# Nanobody design against a MarR family regulator

An arginine projects from a helix of the target, with two more basic side chains on one side of it and a nonpolar strip on the other. The target is a MarR family transcriptional regulator from Rhodovulum sulfidophilum, and the binder is a 112-residue nanobody. Every structure and binding change described here is computed, and none is confirmed by measurement.

Target sequence: MTGGQLEAFARSDLAAAVLMERIVRGAYDTRNSSEIQPLQWSILRYLDGFAEDRCTLTLITSFLGLTHAPVSRAVRTMRDRGLVRQRSHPRDARSAIISLTEAGRSALELDPIRKIALLLGTLPDADRSAIKRALRSIAIELAS

Starting nanobody: EVQLVESGGGLVQAGGSLRLSCVASGITISNHDVAWYRQPPGNERDWVATIEPDSTEYADSVKGRFTVSRDNAKNTLYLQMNSLEPEDTATYYCWDDNYFIWGQGTLVTVSS

Predicted starting complex, target first:
């Protein structure tokens, strides 16, 4: 029963979910950080991780689970700041390929999510494996 | 298009073996955390095995019978399934943690 299961949770599980939110928010809430916004970080990570011919606004929006308008605005801002560049898609002239500039790649070296990744790397191997497995399971359920 | 494509499923008798493949295209899966899941008929998807760059993990129900491996040159993940039991009957899926994508699945049926 999905409805009944969604209503039955332990208070300590709720506290863990809130802790996850605080961890991510804390990574982005650093003093003297760059002016790069969380959505722009997500776009930079996408462009770094996917093959160039998959780096279109449509595929970025689909991957991030967002609508076109905020992603388009973020890309325009990033382009104006020299973090990304844009060229015509070779198979669809109405579409554009977005790619990182050297400045965009350099900006990723300061990606605040990397602080969390480094801290994960300090955990005992058993805890690292368990948390990765748990996060995967939760992410899969939320995406379905 | 970005895809994971599973193959190698089929009908096999209990005690038999199968090797499943998961071929990635449009992305590179080398050095990713990649996993096998399975969905028995009428049931939820269950985790089977995970391969990380320097380790592997298995669900208790398959330890000692299943082996996950990868060939980075072929951009392919494998699942060798030995000593199959009727309870292993399921659609088998691969999943990439970095790209959050599923394959289409390949059906394995183990008859008694």
């Amino acid at each position: 029963m999905t409805g009944g299961q969604l209503e039955a949770f332990a208070r300590s599980d709720l506290a863990a979910a809130v802790l996850m939110e605080r961890i991510v928010r804390g990574a982005y809430d650093t003093r003297n950080s760059s002016e790069i916004q969380p959505l722009q970080w997500s776009i930079l990570r996408y462009l770094d991780g996917f093959a160039e011919d998959r780096c279109t606004l449509t595929l970025i929006t689909s991957f991030l689970g967002l609508t076109h308008a905020p992603v388009s605005r973020a890309v325009r801002t990033m382009r104006d700041r020299g973090l990304v560049r844009q060229r015509s898609h070779p198979r669809d002239a109405r579409s554009a390929i977005i790619s990182l500039t050297e400045a965009g790649r350099s900006a990723l070296e300061l990606d605040p999510i990397r602080k969390i990744a480094l801290l994960l790397g300090t955990l005992p191997d058993a805890d690292r494996s368990a948390i990765k497995r748990a996060l995967r399971s939760i992410a899969i359920e939320l995406a379905s | 298009e970005v895809q994971l494509v599973e193959s190698g499923g089929g009908l096999v008798q209990a005690g038999g073996s199968l090797r499943l493949s998961c071929v990635a295209s449009g992305i590179t899966i080398s050095n990713h955390d990649v996993a096998w899941y399975r969905q028995p008929p009428g049931n939820e998807r269950d985790w089977v095995a995970t391969i990380e760059p320097d380790s592997t993990e298995y669900a208790d129900s398959v330890k000692g019978r299943f082996t996950v491996s990868r060939d980075n040159a072929k951009n392919t993940l494998y699942l060798q399934m030995n000593s199959l039991e009727p309870e292993d009957t399921a659609t088998y899926y691969c999943w990439d943690d970095n790209y959050f994508i599923w394959g289409q699945g390949t059906l394995v049926t183990v008859s008694s």

Numbering runs sequentially along each chain, without an antibody scheme. The arginine is target R136, initially met by binder Y37, T50, W95 and D97. Binder D33 and E52 form salt bridges with target K132, and binder E57 with target R133. Binder V2, I27 and Y99 gather around target F50, a loop residue.

## 1. Positions 27 and 57

Given I to F at position 27 and E to R at position 57, the model expects greatly diminished binding relative to the start, the current lead. Binder I27 in CDR1 rests against target F50, and binder E57 in CDR2 pairs with target R133. The variant has no reliable pose. Repulsion between arginines is plausible, but the larger ring may also matter.

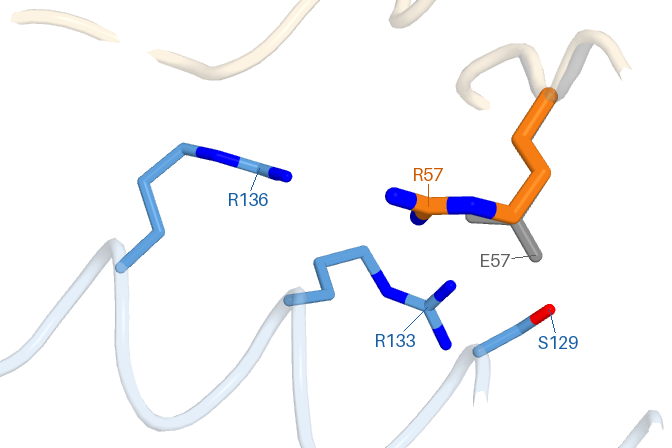
E to R at position 57, overlaid on the earlier pose, with the old side chain gray, the new orange, and target S129, R133 and R136 blue. Here and below, any dashes link polar atoms that lie close in one sampled model; the discussion ignores those that don't recur across predictions.

## 2. Positions 57, 97 and 99

The variant with E to R at position 57, D to I at position 97 and Y to G at position 99 is expected to bind far less strongly than the current lead. It removes the acids paired with target R133 and R136, along with the CDR3 ring lying against target G49 and F50. It cannot be placed confidently, and any of these losses could be responsible.

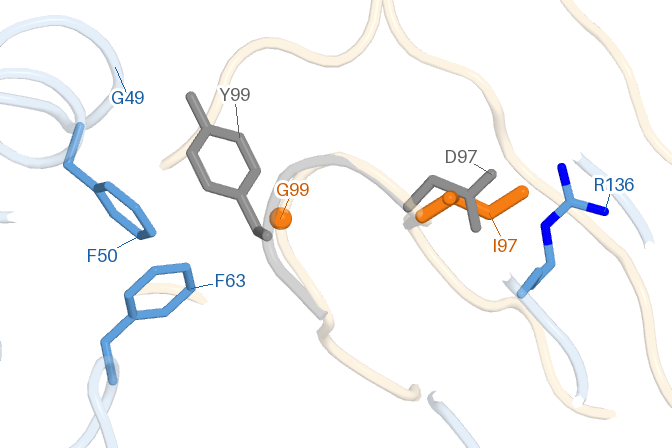
Y to G at position 99 and D to I at position 97, overlaid on the earlier pose, with target G49, F50, F63 and R136.

## 3. Positions 33 and 50

Computed for D to W at position 33 and T to Q at position 50: much weaker binding. In the current lead, D33 in CDR1 pairs with target K132, and T50 in CDR2 hydrogen-bonds to target R136. The larger replacements may crowd the basic helix, though no dependable pose shows this.

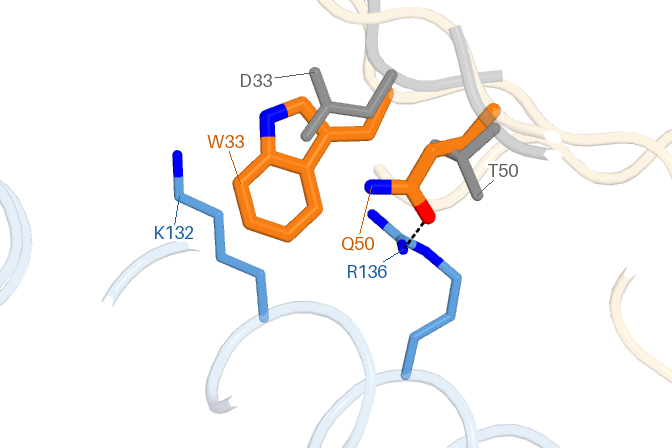
D to W at position 33 and T to Q at position 50, with target K132 and R136.

## 4. Positions 35, 97 and 99

With A to R at position 35, D to F at position 97 and Y to H at position 99, this binder is predicted to bind far more weakly than the current lead. Binder A35 grazes target R136, so the edits add positive charge near that arginine while removing its acidic partner. The tyrosine against target F50 also goes. With the pose unresolved, an electrostatic penalty is only an inference.

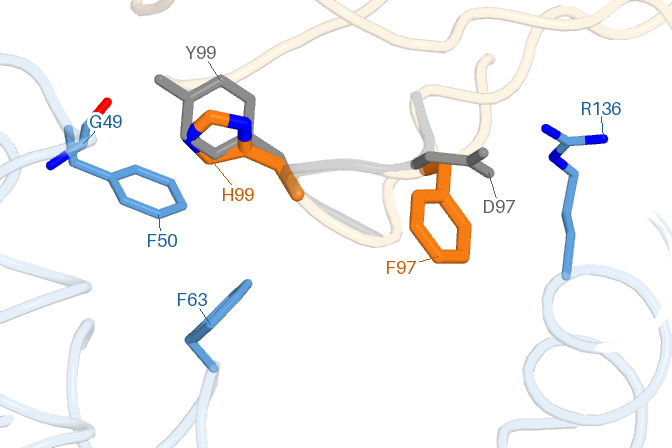
Y to H at position 99 and D to F at position 97, overlaid on the earlier pose, with target G49, F50, F63 and R136.

## 5. Positions 57 and 100

Given E to T at position 57 and F to W at position 100, the model expects essentially unaltered binding, and the current lead stays. Binder T57 gives up the salt bridge to target R133 and only brushes target S129. In CDR3, W100 settles against target A139, which the phenylalanine scarcely reaches. Binder E44 also leaves the vicinity of the like-charged target E141. Gains and losses may cancel.

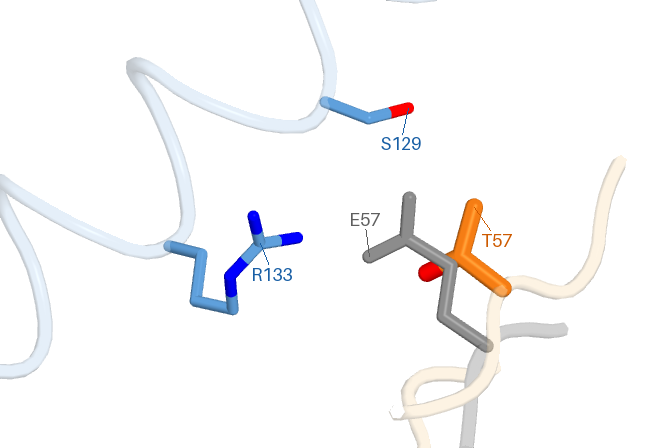
E to T at position 57, with target S129 and R133.

## 6. Positions 26, 97 and 99

The variant with G to S at position 26, D to E at position 97 and Y to A at position 99 is predicted to bind far less strongly. No trustworthy pose emerges. Binder G26 only skims target A51, but may supply useful flexibility. Glutamate keeps the charge facing target R136 with a longer reach, while alanine lacks the ring that meets target F50. Keeping the charge is not enough in this combination.

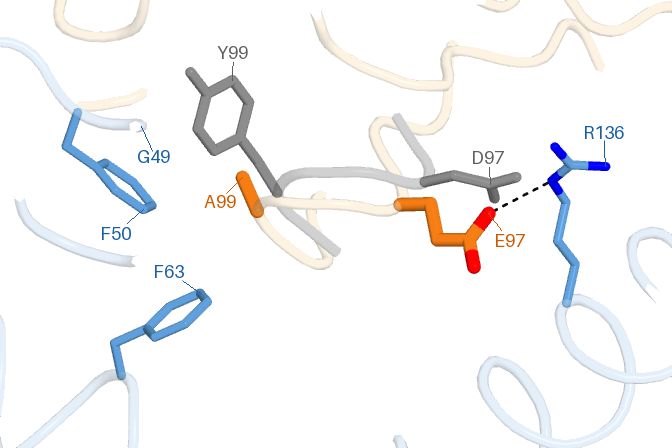
Y to A at position 99 and D to E at position 97, with target G49, F50, F63 and R136.

## 7. Positions 33 and 50

Computed for D to T at position 33 and T to D at position 50: tighter binding. Both edits enter the current lead. Binder T33 loses the salt bridge to target K132 and lightly touches target R136, while binder D50 replaces a hydrogen bond to that arginine with a salt bridge. Binder Y37 gains a hydrogen bond to it too but leaves target I140, and binder E44 no longer sits near target E141. Better pairing of the arginine may help, although neither edit is isolated.

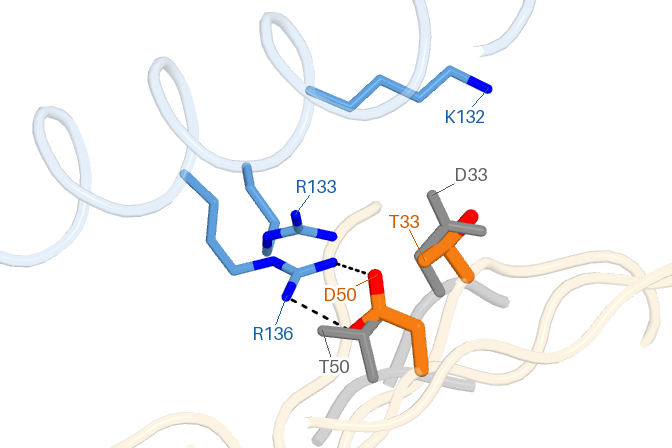
T to D at position 50 and D to T at position 33, with target K132, R133 and R136.

## 8. Positions 27 and 50

With I to T at position 27 and D to P at position 50, this binder is predicted to bind far more weakly than the current lead. Threonine offers target F50 less nonpolar surface. Proline removes a salt bridge to target R136 and may distort the binder's strand, but the placement is too uncertain to tell.

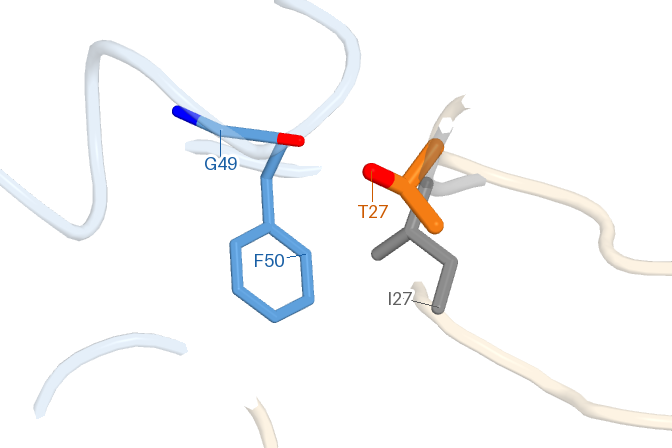
I to T at position 27, overlaid on the earlier pose, with target G49 and F50.

## 9. Positions 28, 32 and 98

The variant with T to D at position 28, H to T at position 32 and N to S at position 98 is predicted to bind more strongly, and becomes the current lead. The two CDR1 positions have no lasting target contact before or after. In CDR3, S98 just reaches target F63, where the asparagine has no stable partner. These contacts do not explain the gain.

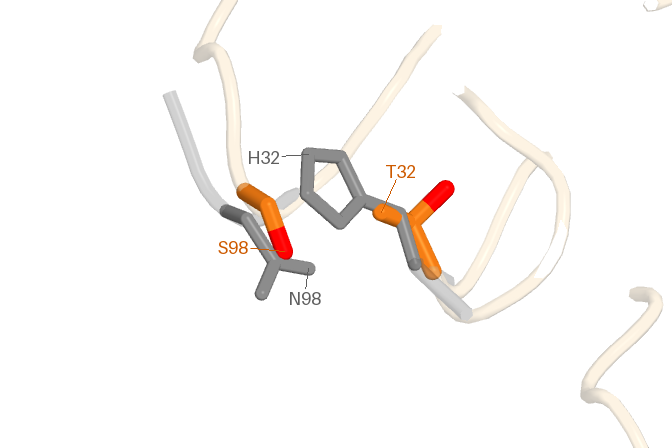
N to S at position 98 and H to T at position 32, with no target residue close enough to draw.

## 10. Positions 50 and 55

Computed for D to T at position 50 and S to G at position 55: tighter binding. Both edits carry forward. The restored binder T50 only grazes target R136, so that salt bridge is dispensable here, and position 55 in CDR2 still has no steady contact.

The pose shifts. Binder D28 now lies against target F50 and R54 in place of binder V2 and forms a salt bridge with R54, while binder Y37 loses its hydrogen bond to target R136. Glycine may ease a turn and permit this seating, but the two edits cannot be separated.

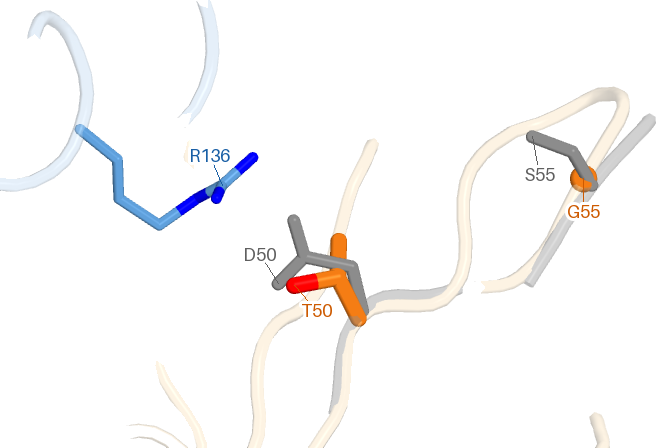
D to T at position 50 and S to G at position 55, with the old binder overlaid on the new pose beside target R136.

## 11. Positions 28 and 99

With D to G at position 28 and Y to H at position 99, this binder is predicted to bind far more weakly than the current lead. Glycine forfeits the contacts with target F50 and R54. Binder Y99 by now rests on target S62 and F63, whereas H99, in a shifted pose, meets target F50 and hydrogen-bonds to the backbone of target G49. Binder N31 loses its hold on those same residues, suggesting that CDR1 is displaced.

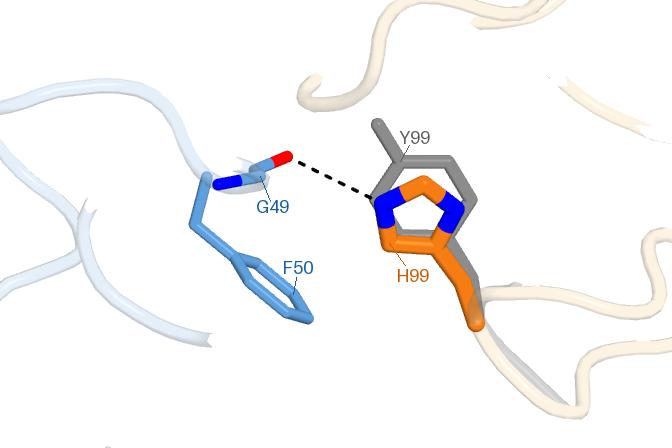
Y to H at position 99, with the old binder overlaid on the new pose beside target G49 and F50.

## 12. Positions 33 and 99

Given T to V at position 33 and Y to T at position 99, the model expects greatly diminished binding and finds no convincing pose. Valine removes a hydroxyl at the edge of target R136. Threonine probably cannot cover target S62 and F63 as the tyrosine does, though either edit may contribute.

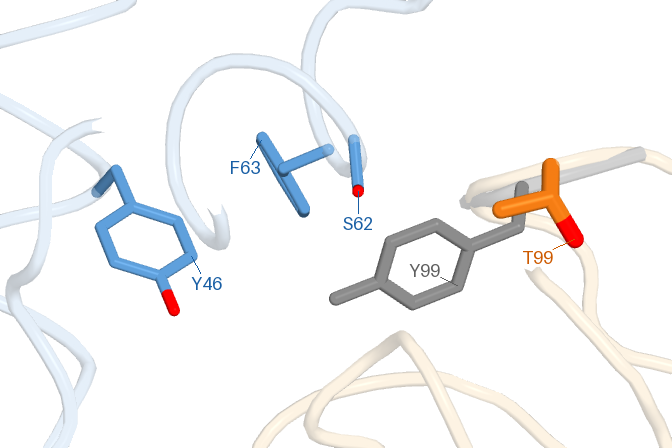
Y to T at position 99, overlaid on the earlier pose, with target Y46, S62 and F63.

## 13. Positions 26 and 97

The variant with G to Y at position 26 and D to I at position 97 is expected to bind far less strongly. In the current lead, the G26 backbone hydrogen-bonds to target S62, a geometry tyrosine might disturb. Isoleucine cannot replace the salt bridge to target R136. The variant's own contacts remain uncertain.

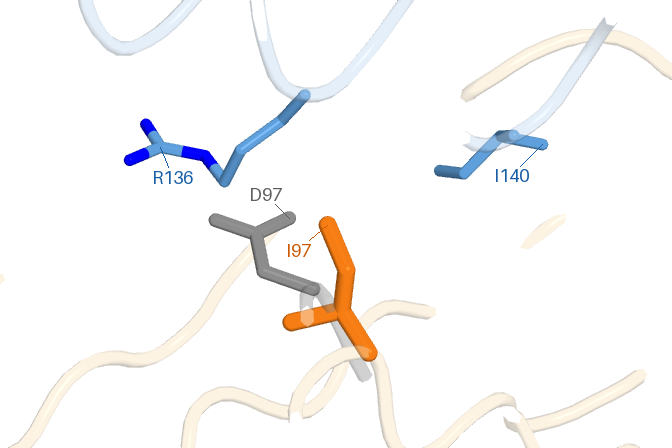
D to I at position 97, with target R136 and I140.

## 14. Positions 95 and 100

Computed for W to M at position 95 and F to W at position 100: much weaker binding, without a reliable pose. Binder W95 in CDR3 spans target R136, A139, I140 and A143, and binder F100 covers the same alanines. Trial 5 tolerates W100, which casts suspicion on losing the broad ring at 95, although that trial uses a different background.

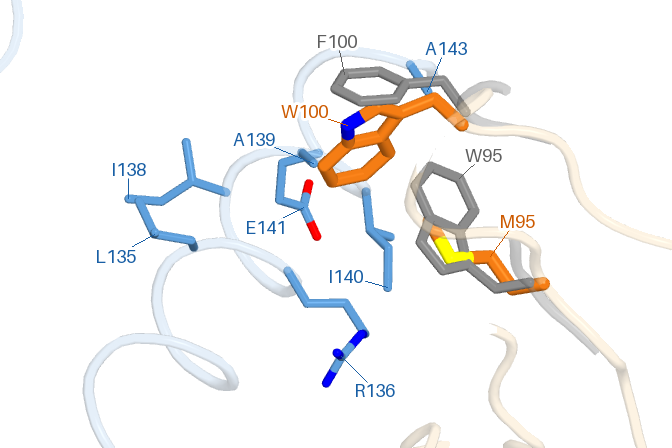
F to W at position 100 and W to M at position 95, overlaid on the earlier pose, with target residues including R136, A139, I140 and A143.

## 15. Positions 52 and 97

With E to Q at position 52 and D to F at position 97, this binder is predicted to bind far more weakly than the current lead. The edits neutralize the partners of target K132 and R136. No clear pose results, and lost charge complementarity is a likely cause.

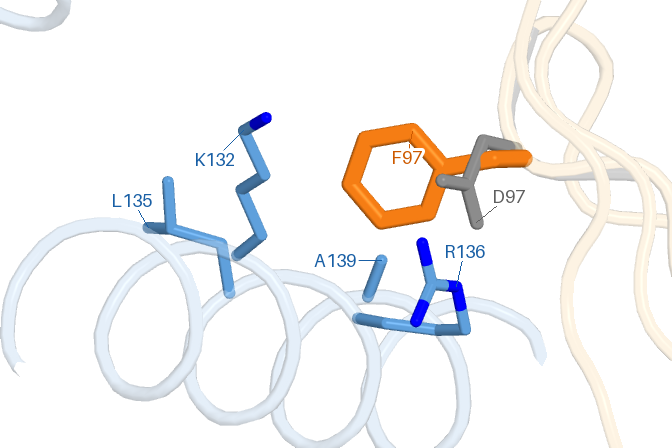
D to F at position 97, overlaid on the earlier pose, with target K132, L135, R136 and A139.

## 16. Positions 28, 98 and 99

Given D to H at position 28, S to L at position 98 and Y to F at position 99, the model expects greatly diminished binding. In a shifted pose, binder H28 meets target A51 instead of F50 and R54, binder L98 leaves target F63, and binder F99 lies across target G49, F50 and F63. Binder N31 loses its loop contacts. New packing of binder I27 on target F50 and binder E57 on target R133 apparently cannot compensate.

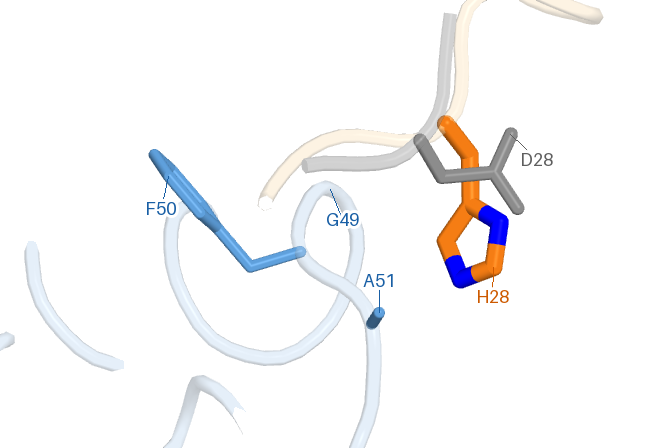
D to H at position 28, with the old binder overlaid on the new pose beside target G49, F50 and A51.

## 17. Positions 28, 32 and 98

The variant with D to K at position 28, T to D at position 32 and S to I at position 98 is predicted to bind far less strongly. Lysine may repel target R54, aspartate brings charge near the aromatic target F50 and F63, and isoleucine adds bulk where serine meets that latter ring. Without a credible pose, these remain possibilities.

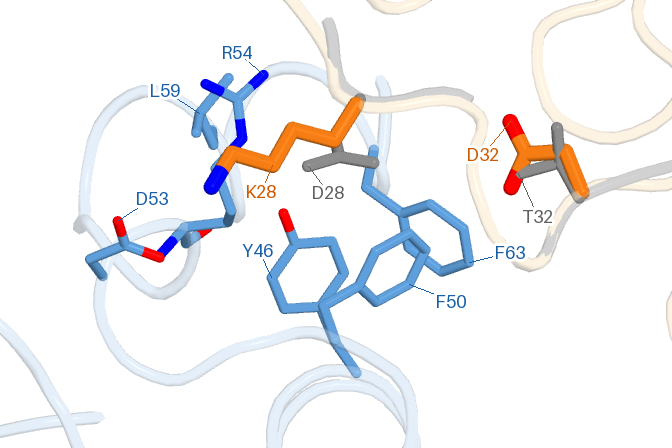
D to K at position 28 and T to D at position 32, overlaid on the earlier pose, with target residues including F50, R54 and F63.

## 18. Positions 57, 98 and 99

Computed for E to D at position 57, S to E at position 98 and Y to V at position 99: much weaker binding. Binder D57 keeps the salt bridge to target R133, so the cause probably lies elsewhere. Binder E98 scarcely reaches target F63, and binder V99 moves to target F50, away from S62 and F63. As the pose shifts, binder V2 returns to target F50, and binder D28 loses both that ring and target R54.

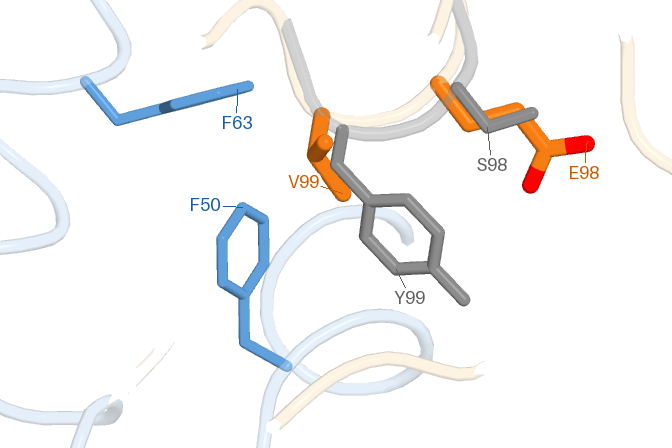
Y to V at position 99 and S to E at position 98, with the old binder overlaid on the new pose beside target F50 and F63.

## The final design

The best design comes from trial 10, with predicted binding far better than the start and a moderately confident interface. It carries T to D at position 28, H to T at position 32, D to T at position 33, S to G at position 55 and N to S at position 98.

Final sequence: EVQLVESGGGLVQAGGSLRLSCVASGIDISNTTVAWYRQPPGNERDWVATIEPDGTEYADSVKGRFTVSRDNAKNTLYLQMNSLEPEDTATYYCWDDSYFIWGQGTLVTVSS

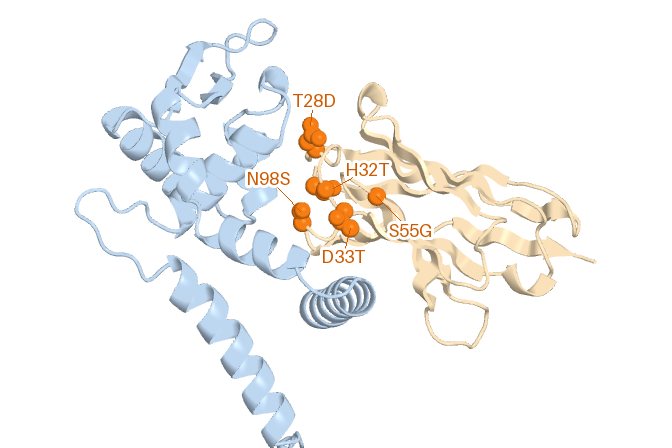
The final complex, with the target pale blue, the binder pale orange and side chains that differ from the start as orange spheres.

## What this target wants

The predictions favor acids facing the target's basic residues: binder D97 at target R136, binder E52 at target K132 and binder D28 at target R54. Binder E57 pairs with target R133 but appears more negotiable, and binder position 50 needs no acid.

They also favor aromatic cover for target A139, I140 and A143, supplied by binder Y37, W95, F100 and W102. Binder Y99 and the small S98 suit the surface around target F63, while binder G26 and N31 provide hydrogen bonds to target S62 and the G49 backbone, respectively.

The predictions disfavor positive charge opposite the target's arginines, a smaller side chain at binder position 95, and shifts that pull CDR1 off the target loop. Every variant replacing binder D97, Y99 or the acquired D28 is computed to fare much worse. All of these edits come in combinations, so each single-position preference remains an inference.